Biochemist: What is the target, and where does the antibody meet it?

Structural biologist: It is small, acid-soluble spore protein I from Paenibacillaceae, possibly just one domain. The site spans helices and their connecting loops, mixing charged and hydrophobic side chains.

Biochemist: The target sequence is: MNITLREAIIQRVTDKNDDELTGIIEDSVGGAEQVLPGLGVLFEIIWQHSEKSAQSQMVTALKEHLA

The starting antibody Fv is: VH: QVQLVQSGAEVKKPGSSVKVSCKASGGIIRQYRISWVRQAPGQGLEWMGWIKAALGKANYAQKFQGRVIITADESSNTAYMELNSLKSEDTAVYYCAKLNRYGLDVDPSADYYGLDIWGQGTMVTVSS VL: DIVLTQTPLSLPVSLGDQASISCRSSQSLLLSDGDSDLHWYLQKPGQSPKLLIYKASNRFSGVPDRFSGSGSGTDFTLKISRVEAEDLGVYFCSQDLPQKPLTFGAGTKLELK

Predicted structure:
């Protein structure tokens, strides 16, 4: 059975509770380059399901820390 | 292979502070979650806290909150643990240890968990 | 904090004996995927601890197959099928549940009779 990268990442995090998801994200931040696509998949999902105000806050945080 | 090399033994007076270093080689400390664990003579292991440099902050065990400062310096590839207001009960060997990765790597066969790499330990003796 | 209770605290053996060490957790260590976040370490005399078993039952790289871990949730066991001289030392269980303070059991000293 062949699955896409997006599907593989979603399977890895499916059914995780809040503490487990937080841990997975935090362990991936600053990690080796091969974890970046997974962070991208998670960010896409979060963005798609966030309110406009949360999206704006995320953009503000991003802009403030781009050097 | 990742190795963690710690600074040498220290003798301190009560009320003073100690700062132990933990230098990573064969890897990049920014990528790691580094724990600090101590062991008093003849006693068990006690977790003090951890840091991941990329997250910009440390987490501390409640017992040490307010007395311990854990930091990392990416330019020197070194983590530090500073323990303040030393008491004789703080006499112990202090270890740094790397937590294994839990991240979003798509190859789960390379995953293993727990504190997989330990420094050699730093003896800190607090005596009057 | 999650308390891990190890029994026995001291385990005298002869070489070739089977050994069994228990670790009981004050709270379930079960993760959402059915694994338990319980690890075992061996500290030989004069050395740093070394990872032995992770997630209750998985041997770390280079660990001989005479070591086996079992258990789930709150009750865990480490077994050594035939004790060798290099197995002597102190065994610690540990948990690292996500977002919880990491804790250790008090240790079990495996020593010659």
């Amino acid at each position: 059975m062949n699955i896409t990268l997006r599907e593989a990442i979603i399977q890895r995090v499916t059914d995780k509770n809040d503490d487990e998801l937080t841990g997975i994200i935090e362990d991936s931040v600053g990690g080796a380059e091969q974890v970046l696509p997974g962070l991208g998949v998670l960010f896409e999902i979060i963005w798609q399901h966030s309110e406009k105000s949360a999206q704006s806050q995320m953009v503000t945080a991003l802009k403030e820390h781009l050097a | 292979q990742v190795q963690l090399v710690q600074s040498g033994a220290e003798v301190k007076k009560p009320g003073s502070s100690v700062k132990v270093s933990c230098k990573a080689s064969g890897g990049i400390i920014r990528q790691y979650r580094i724990s600090w664990v101590r062991q008093a003579p003849g006693q068990g292991l006690e977790w003090m806290g951890w840091i991941k440099a990329a997250l910009g902050k440390a987490n501390y065990a409640q017992k040490f909150q307010g007395r311990v400062i854990i930091t990392a310096d990416e330019s020197s590839n070194t983590a530090y643990m500073e323990l303040n207001s030393l008491k004789s009960e703080d006499t112990a060997v202090y270890y740094c240890a790397k937590l294994n990765r839990y991240g979003l790597d798509v190859d789960p066969s390379a995953d293993y968990y727990g504190l997989d790499i330990w420094g050699q330990g730093t003896m800190v003796t607090v005596s009057s | 904090d999650i308390v891990l209770t190890q029994t026995p605290l001291s385990l005298p053996v002869s070489l070739g004996d089977q050994a069994s060490i228990s670790c009981r957790s004050s709270q379930s260590l079960l993760l959402s995927d059915g694994d338990s976040d319980l690890h075992w370490y061996l500290q030989k005399p004069g050395q740093s601890p070394k990872l032995l078993i992770y997630k209750a039952s998985n041997r770390f790289s280079g660990v001989p197959d005479r070591f086996s871990g079992s258990g789930s949730g709150t009750d865990f066991t480490l077994k050594i099928s035939r004790v060798e001289a290099e197995d002597l030392g102190v065994y610690f269980c540990s948990q690292d549940l996500p977002q919880k303070p990491l804790t250790f059991g008090a240790g079990t000293k495996l020593e010659l009779k």

Structural biologist: H: and L: mark the binder's heavy and light chains; unprefixed residues belong to the target. Numbering is sequential along each chain. Every structure and outcome here is a model's prediction, plausible but unconfirmed by experiment.

Biochemist: What does H:G103E/L:S32I/L:P98H do to the starting design?

Structural biologist: It is predicted to be severely damaging. Originally, the H:Gly103 backbone hydrogen-bonds to Arg12, L:Ser32 hydrogen-bonds to Glu20, and L:Pro98 rests against Asp19 and Glu20. Isoleucine lacks serine's hydroxyl, but without a reliable pose the cause stays open.

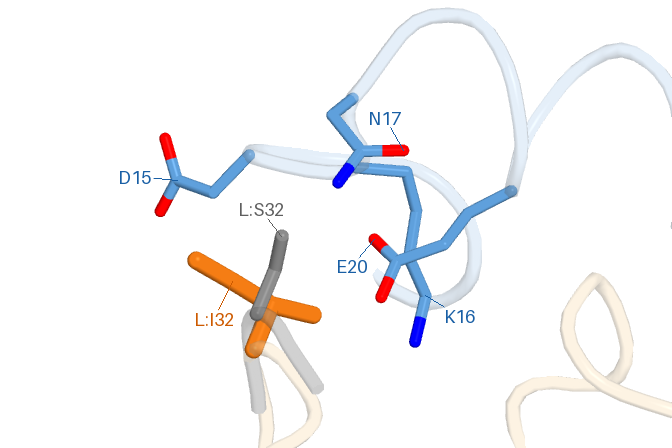
L:S32I overlaid on the earlier pose near Asp15, Lys16, Asn17 and Glu20, with the old side chain gray, the new orange and target residues blue. Here and below, any dashes link polar atoms that lie close in one sampled model; only those that persist from model to model count as bonds in the text.

Biochemist: And H:P108L/L:L31F/L:S32R?

Structural biologist: This too is predicted to be very damaging. H:Pro108 only grazes Arg12, while L:Leu31 and L:Ser32 both meet Glu20. Larger replacements might crowd that spot, though the variant cannot be placed with confidence.

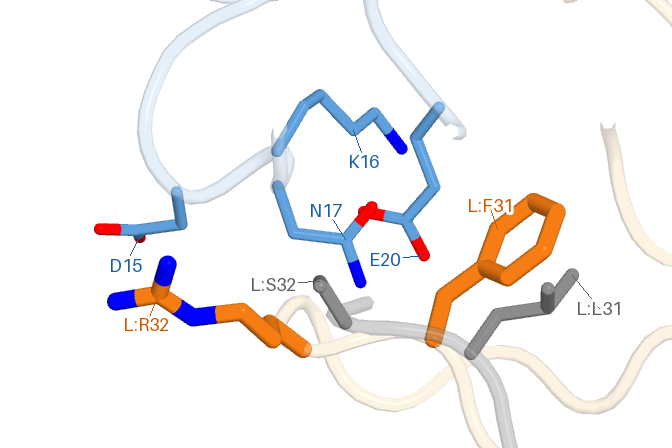
L:L31F/L:S32R with Asp15, Lys16, Asn17 and Glu20.

Biochemist: How about H:L55I/L:S32R?

Structural biologist: The pair is predicted to be damaging. H:Ile55 keeps leucine's contacts with Glu26 and Val29. L:Arg32 stretches along Asp15 to Asn17 but loses serine's side-chain bond to Glu20. Elsewhere, H:Leu104 leaves Ser28 and Leu39, and H:Gly103 releases Arg12, possibly outweighing the gains.

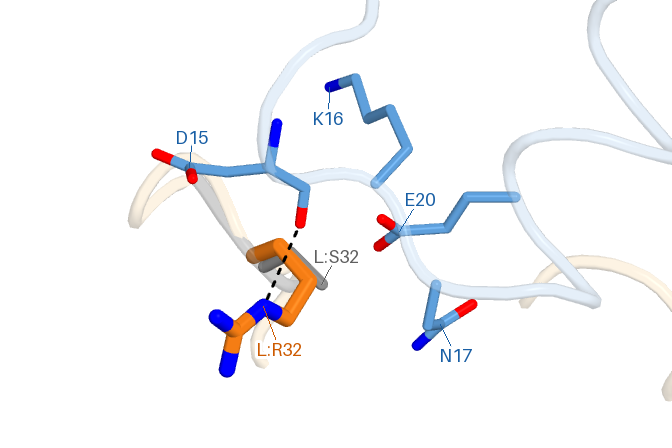
L:S32R beside Asp15, Lys16, Asn17 and Glu20.

Biochemist: What comes of H:R101F/L:P98E?

Structural biologist: It is predicted to be damaging. H:Arg101 has only faint contacts, whereas phenylalanine lies against Asp27 and Ser28. However, L:Glu98, still beside Asp19 and Glu20, brings negative charge close to Asp27, so repulsion may contribute.

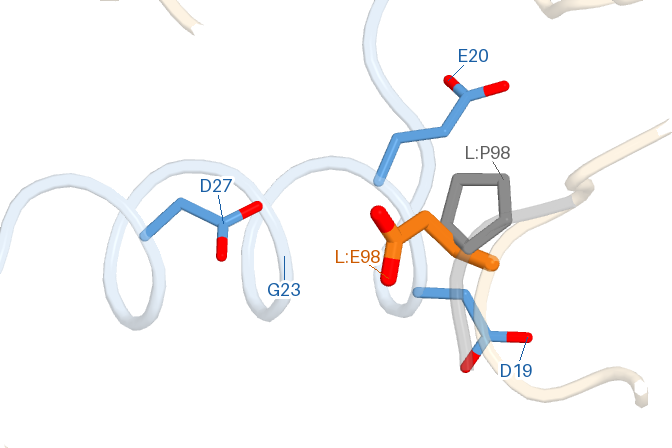
L:P98E among Asp19, Glu20, Gly23 and Asp27.

Biochemist: And H:R101Q/H:D111N/L:P98A?

Structural biologist: Again, the change is predicted to be damaging. H:Gln101 reaches Asp27, but neutral H:Asn111 cannot keep aspartate's salt bridge to Arg12, and L:Ala98 touches Asp19 without proline's Glu20 contact. Either loss could matter.

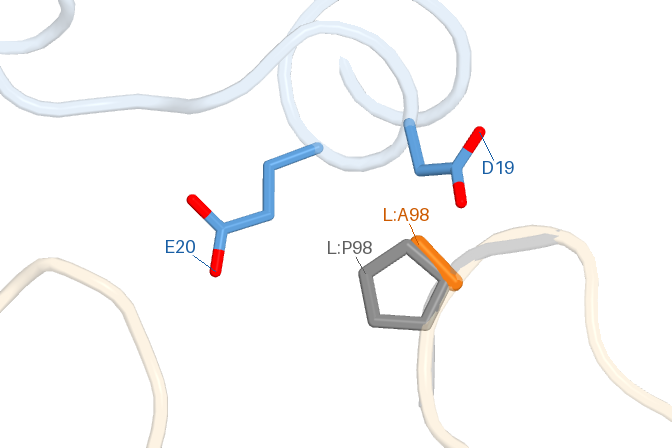
L:P98A next to Asp19 and Glu20.

Biochemist: What about H:Q31H/H:D105R?

Structural biologist: These are predicted to be tolerated, with no real gain, so the start remains the running best. H:His31 stays against Gly31 and Ala32 and adds a bond to the Gly30 backbone. H:Arg105 keeps the Gln34 contact and binds Arg12 through its backbone, perhaps why reversing the charge can be accommodated.

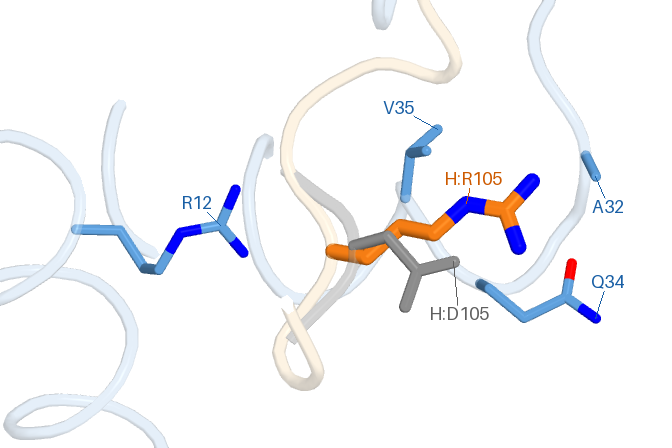
H:D105R with Arg12, Ala32, Gln34 and Val35.

Biochemist: How does H:Q31W/H:L104A/L:S32D fare?

Structural biologist: It is predicted to be severely damaging, and no dependable pose emerges. H:Leu104 normally fills a largely hydrophobic pocket of Ile24, Ser28, Gly38, Leu39 and Leu42, which alanine would probably leave underfilled. L:Asp32 might also repel Glu20, and tryptophan adds bulk beside Gly31.

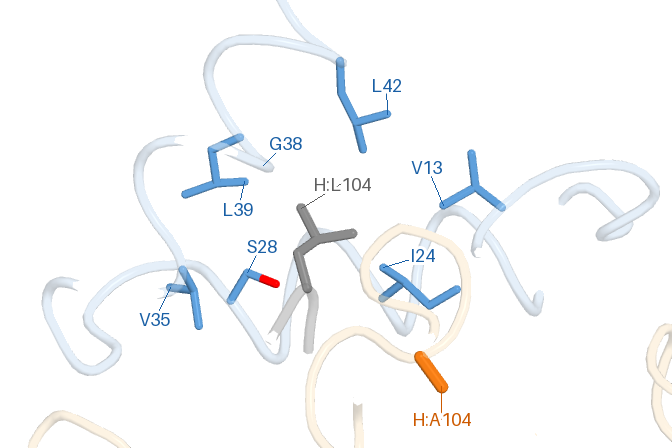
H:L104A overlaid on the earlier pose, amid Ile24, Ser28, Gly38, Leu39 and Leu42.

Biochemist: And H:R30K/H:Y102Q/H:V106P?

Structural biologist: This variant is predicted to be advantageous and becomes the running best. H:Lys30, like arginine, hardly reaches Gly30. H:Gln102 gives up tyrosine's Asp27 contact and just brushes Val35, while H:Pro106 retains Leu5 and Ile9. L:Asp33 even loses its salt bridge to Lys16, so the contacts do not explain the gain.

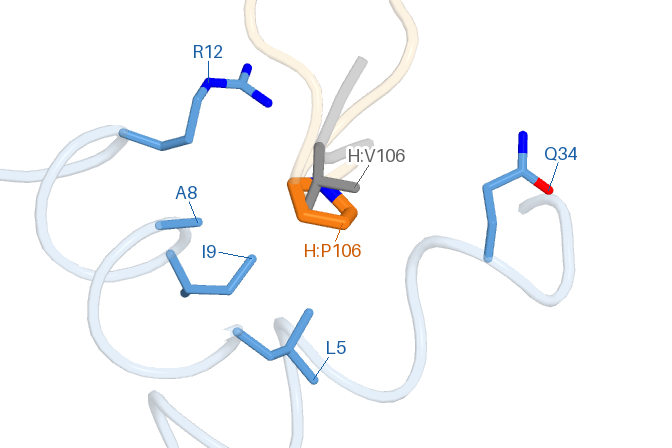
H:V106P near Leu5, Ala8, Ile9 and Arg12.

Biochemist: From there, what does H:D105Q/H:P106I/L:L31D do?

Structural biologist: It is predicted to be damaging. H:Gln105 lacks the hydrogen bond aspartate now makes to Gln34, and H:Ile106 keeps Leu5 but loses Ile9. L:Asp31 replaces leucine's packing against Glu20 with a like charge, probably an unfavorable exchange.

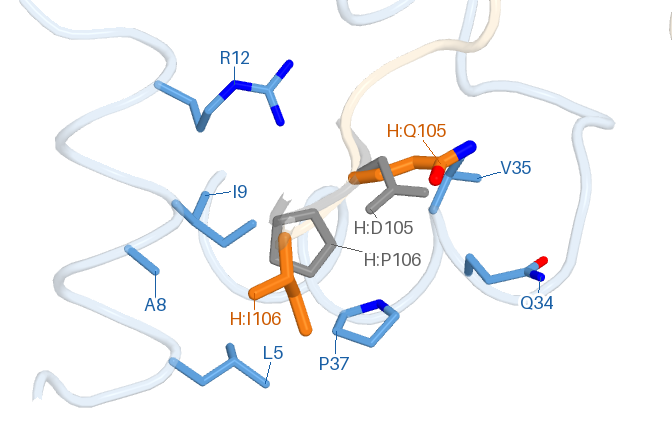
H:D105Q/H:P106I with Leu5, Ile9, Arg12 and Gln34.

Biochemist: How about H:L104I/L:S32R/L:P98L?

Structural biologist: The combination is predicted to be damaging. H:Ile104 still occupies the pocket, trading its packing on Ser28 for Ile9. L:Arg32 again forfeits the side-chain bond to Glu20, and L:Leu98 leaves Asp19 and Glu20 for Gly23. A looser light-chain hold is one plausible explanation.

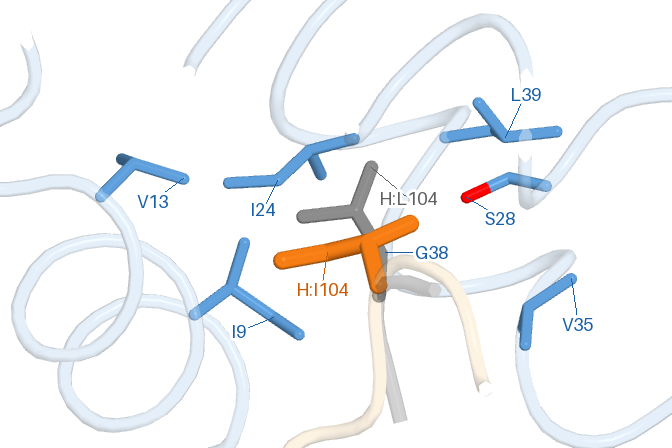
H:L104I among Ile9, Ile24, Ser28, Gly38 and Leu39.

Biochemist: What happens with H:A58T/H:G103T/H:P106V?

Structural biologist: It is predicted to be advantageous, making it the running best. H:Thr103 preserves glycine's backbone bond to Arg12 and adds packing against Asp27. The restored H:Val106 still meets Leu5 and Ile9, and position H:58 makes no lasting contact either way. H:Gln102 now hydrogen-bonds to Lys16 and the Arg12 backbone. These additions may outweigh bonds lost by H:Lys52 and H:Arg101.

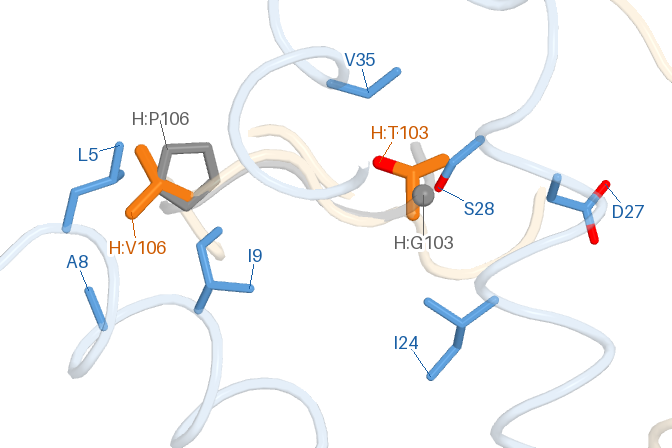
H:G103T/H:P106V with Leu5, Ile9, Asp27 and Ser28.

Biochemist: And H:L55F/H:D105Y/H:D107N?

Structural biologist: They are predicted to be tolerated, an essentially neutral result, and are not carried forward. H:Phe55 covers Glu26 and Val29 as leucine does. H:Tyr105 keeps the backbone bond to Arg12 and touches Gln34, while H:Asn107, like aspartate, only skims Arg12. Both aromatic rings apparently find room.

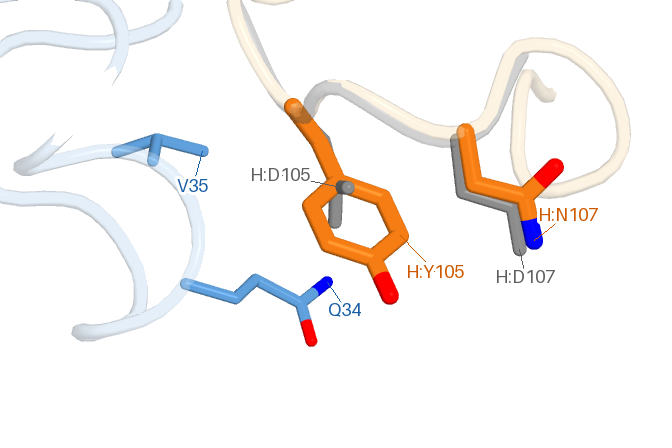
H:D105Y/H:D107N near Gln34 and Val35.

Biochemist: What about H:L55M/H:R101E/H:L104R?

Structural biologist: This is predicted to be highly damaging, with no trustworthy pose. Burying arginine's charge in leucine's hydrophobic pocket would likely be costly, and H:Glu101 could repel Asp27, which H:Arg101 touches. The part played by methionine, replacing leucine beside Val29, is unknown.

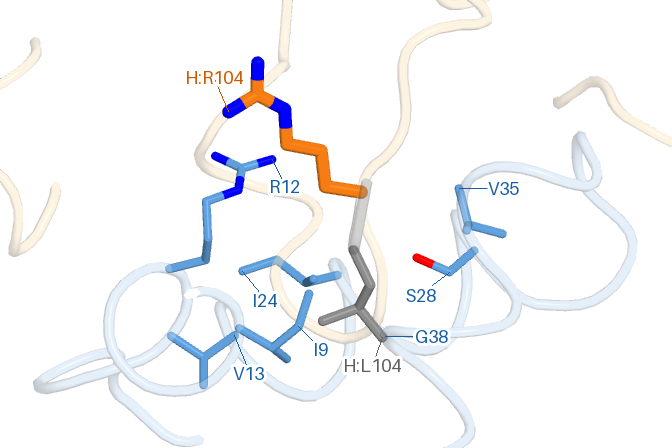
H:L104R overlaid on the earlier pose, near Ile9, Arg12, Ile24, Ser28 and Gly38.

Biochemist: And H:L55V/H:D107G?

Structural biologist: The pair is predicted to be advantageous and takes over as the running best. The smaller H:Val55 still reaches Glu26 and Val29, while H:Gly107 drops a marginal Arg12 contact. H:Val106 shifts from Leu5 to Ala8 and Arg12, and H:Asp105 gains Gln34, although H:Asp111 loses its salt bridge. Glycine may let the loop settle differently, but neither substitution is tested alone.

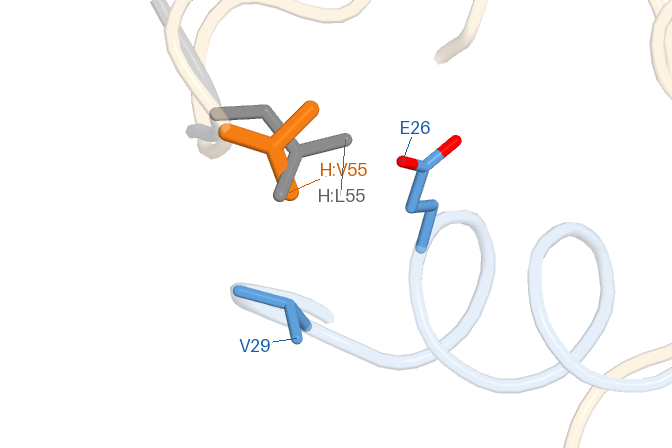
H:L55V against Glu26 and Val29.

Biochemist: What does H:K52S/H:T103K/H:D105E do?

Structural biologist: It is predicted to be severely damaging. Serine seems too short to keep H:Lys52's bonds to the Glu26 and Val29 backbones. H:Lys103 trades Ser28 for Val35, and H:Glu105 loses the backbone bond to Arg12. Losing both sets of bonds may account for the drop.

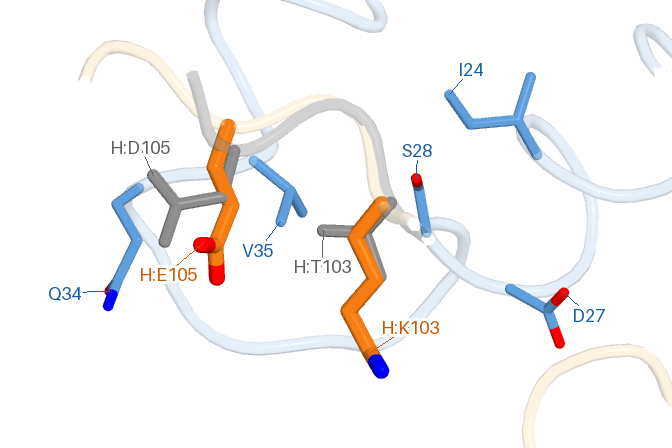
H:T103K/H:D105E with Asp27, Ser28, Gln34 and Val35.

Biochemist: Which design comes out best overall?

Structural biologist: The one carrying H:R30K/H:L55V/H:A58T/H:Y102Q/H:G103T/H:D107G. It is predicted to be far better than the start, with a confidently modelled interface.

Its sequence is: VH: QVQLVQSGAEVKKPGSSVKVSCKASGGIIKQYRISWVRQAPGQGLEWMGWIKAAVGKTNYAQKFQGRVIITADESSNTAYMELNSLKSEDTAVYYCAKLNRQTLDVGPSADYYGLDIWGQGTMVTVSS VL: DIVLTQTPLSLPVSLGDQASISCRSSQSLLLSDGDSDLHWYLQKPGQSPKLLIYKASNRFSGVPDRFSGSGSGTDFTLKISRVEAEDLGVYFCSQDLPQKPLTFGAGTKLELK

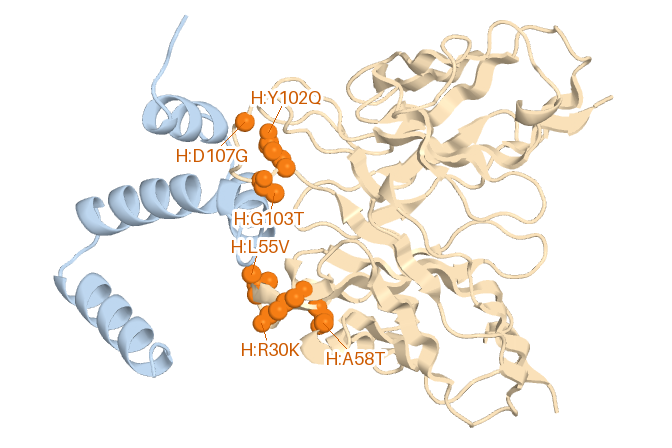
The final complex, with the target pale blue, the binder pale orange and side chains that differ from the start as orange spheres.

Biochemist: So what does this target want from a binder?

Structural biologist: Substitutions always come in groups, so individual preferences are inferences. The predictions favor a third heavy-chain loop with leucine at H:104 in the hydrophobic pocket and valine or proline at H:106 against Ile9. Backbone bonds from H:103 and H:105 hold Arg12, with threonine suiting the former and aspartate, arginine or tyrosine the latter. Glutamine at H:102 reaches Lys16, and flexible glycine fits at H:107.

Around Glu26 and Asp27, they favor positive side chains at H:33, H:52, H:57 and H:101, plus a hydrophobic one, such as valine, at H:55 against Val29. On the light chain, small polar L:Ser32 and compact L:Pro98 suit the Glu20 region, where every variant replacing them fares worse. The predictions argue against shrinking or charging H:104, shortening H:52, and placing acidic side chains near Glu20 or Asp27.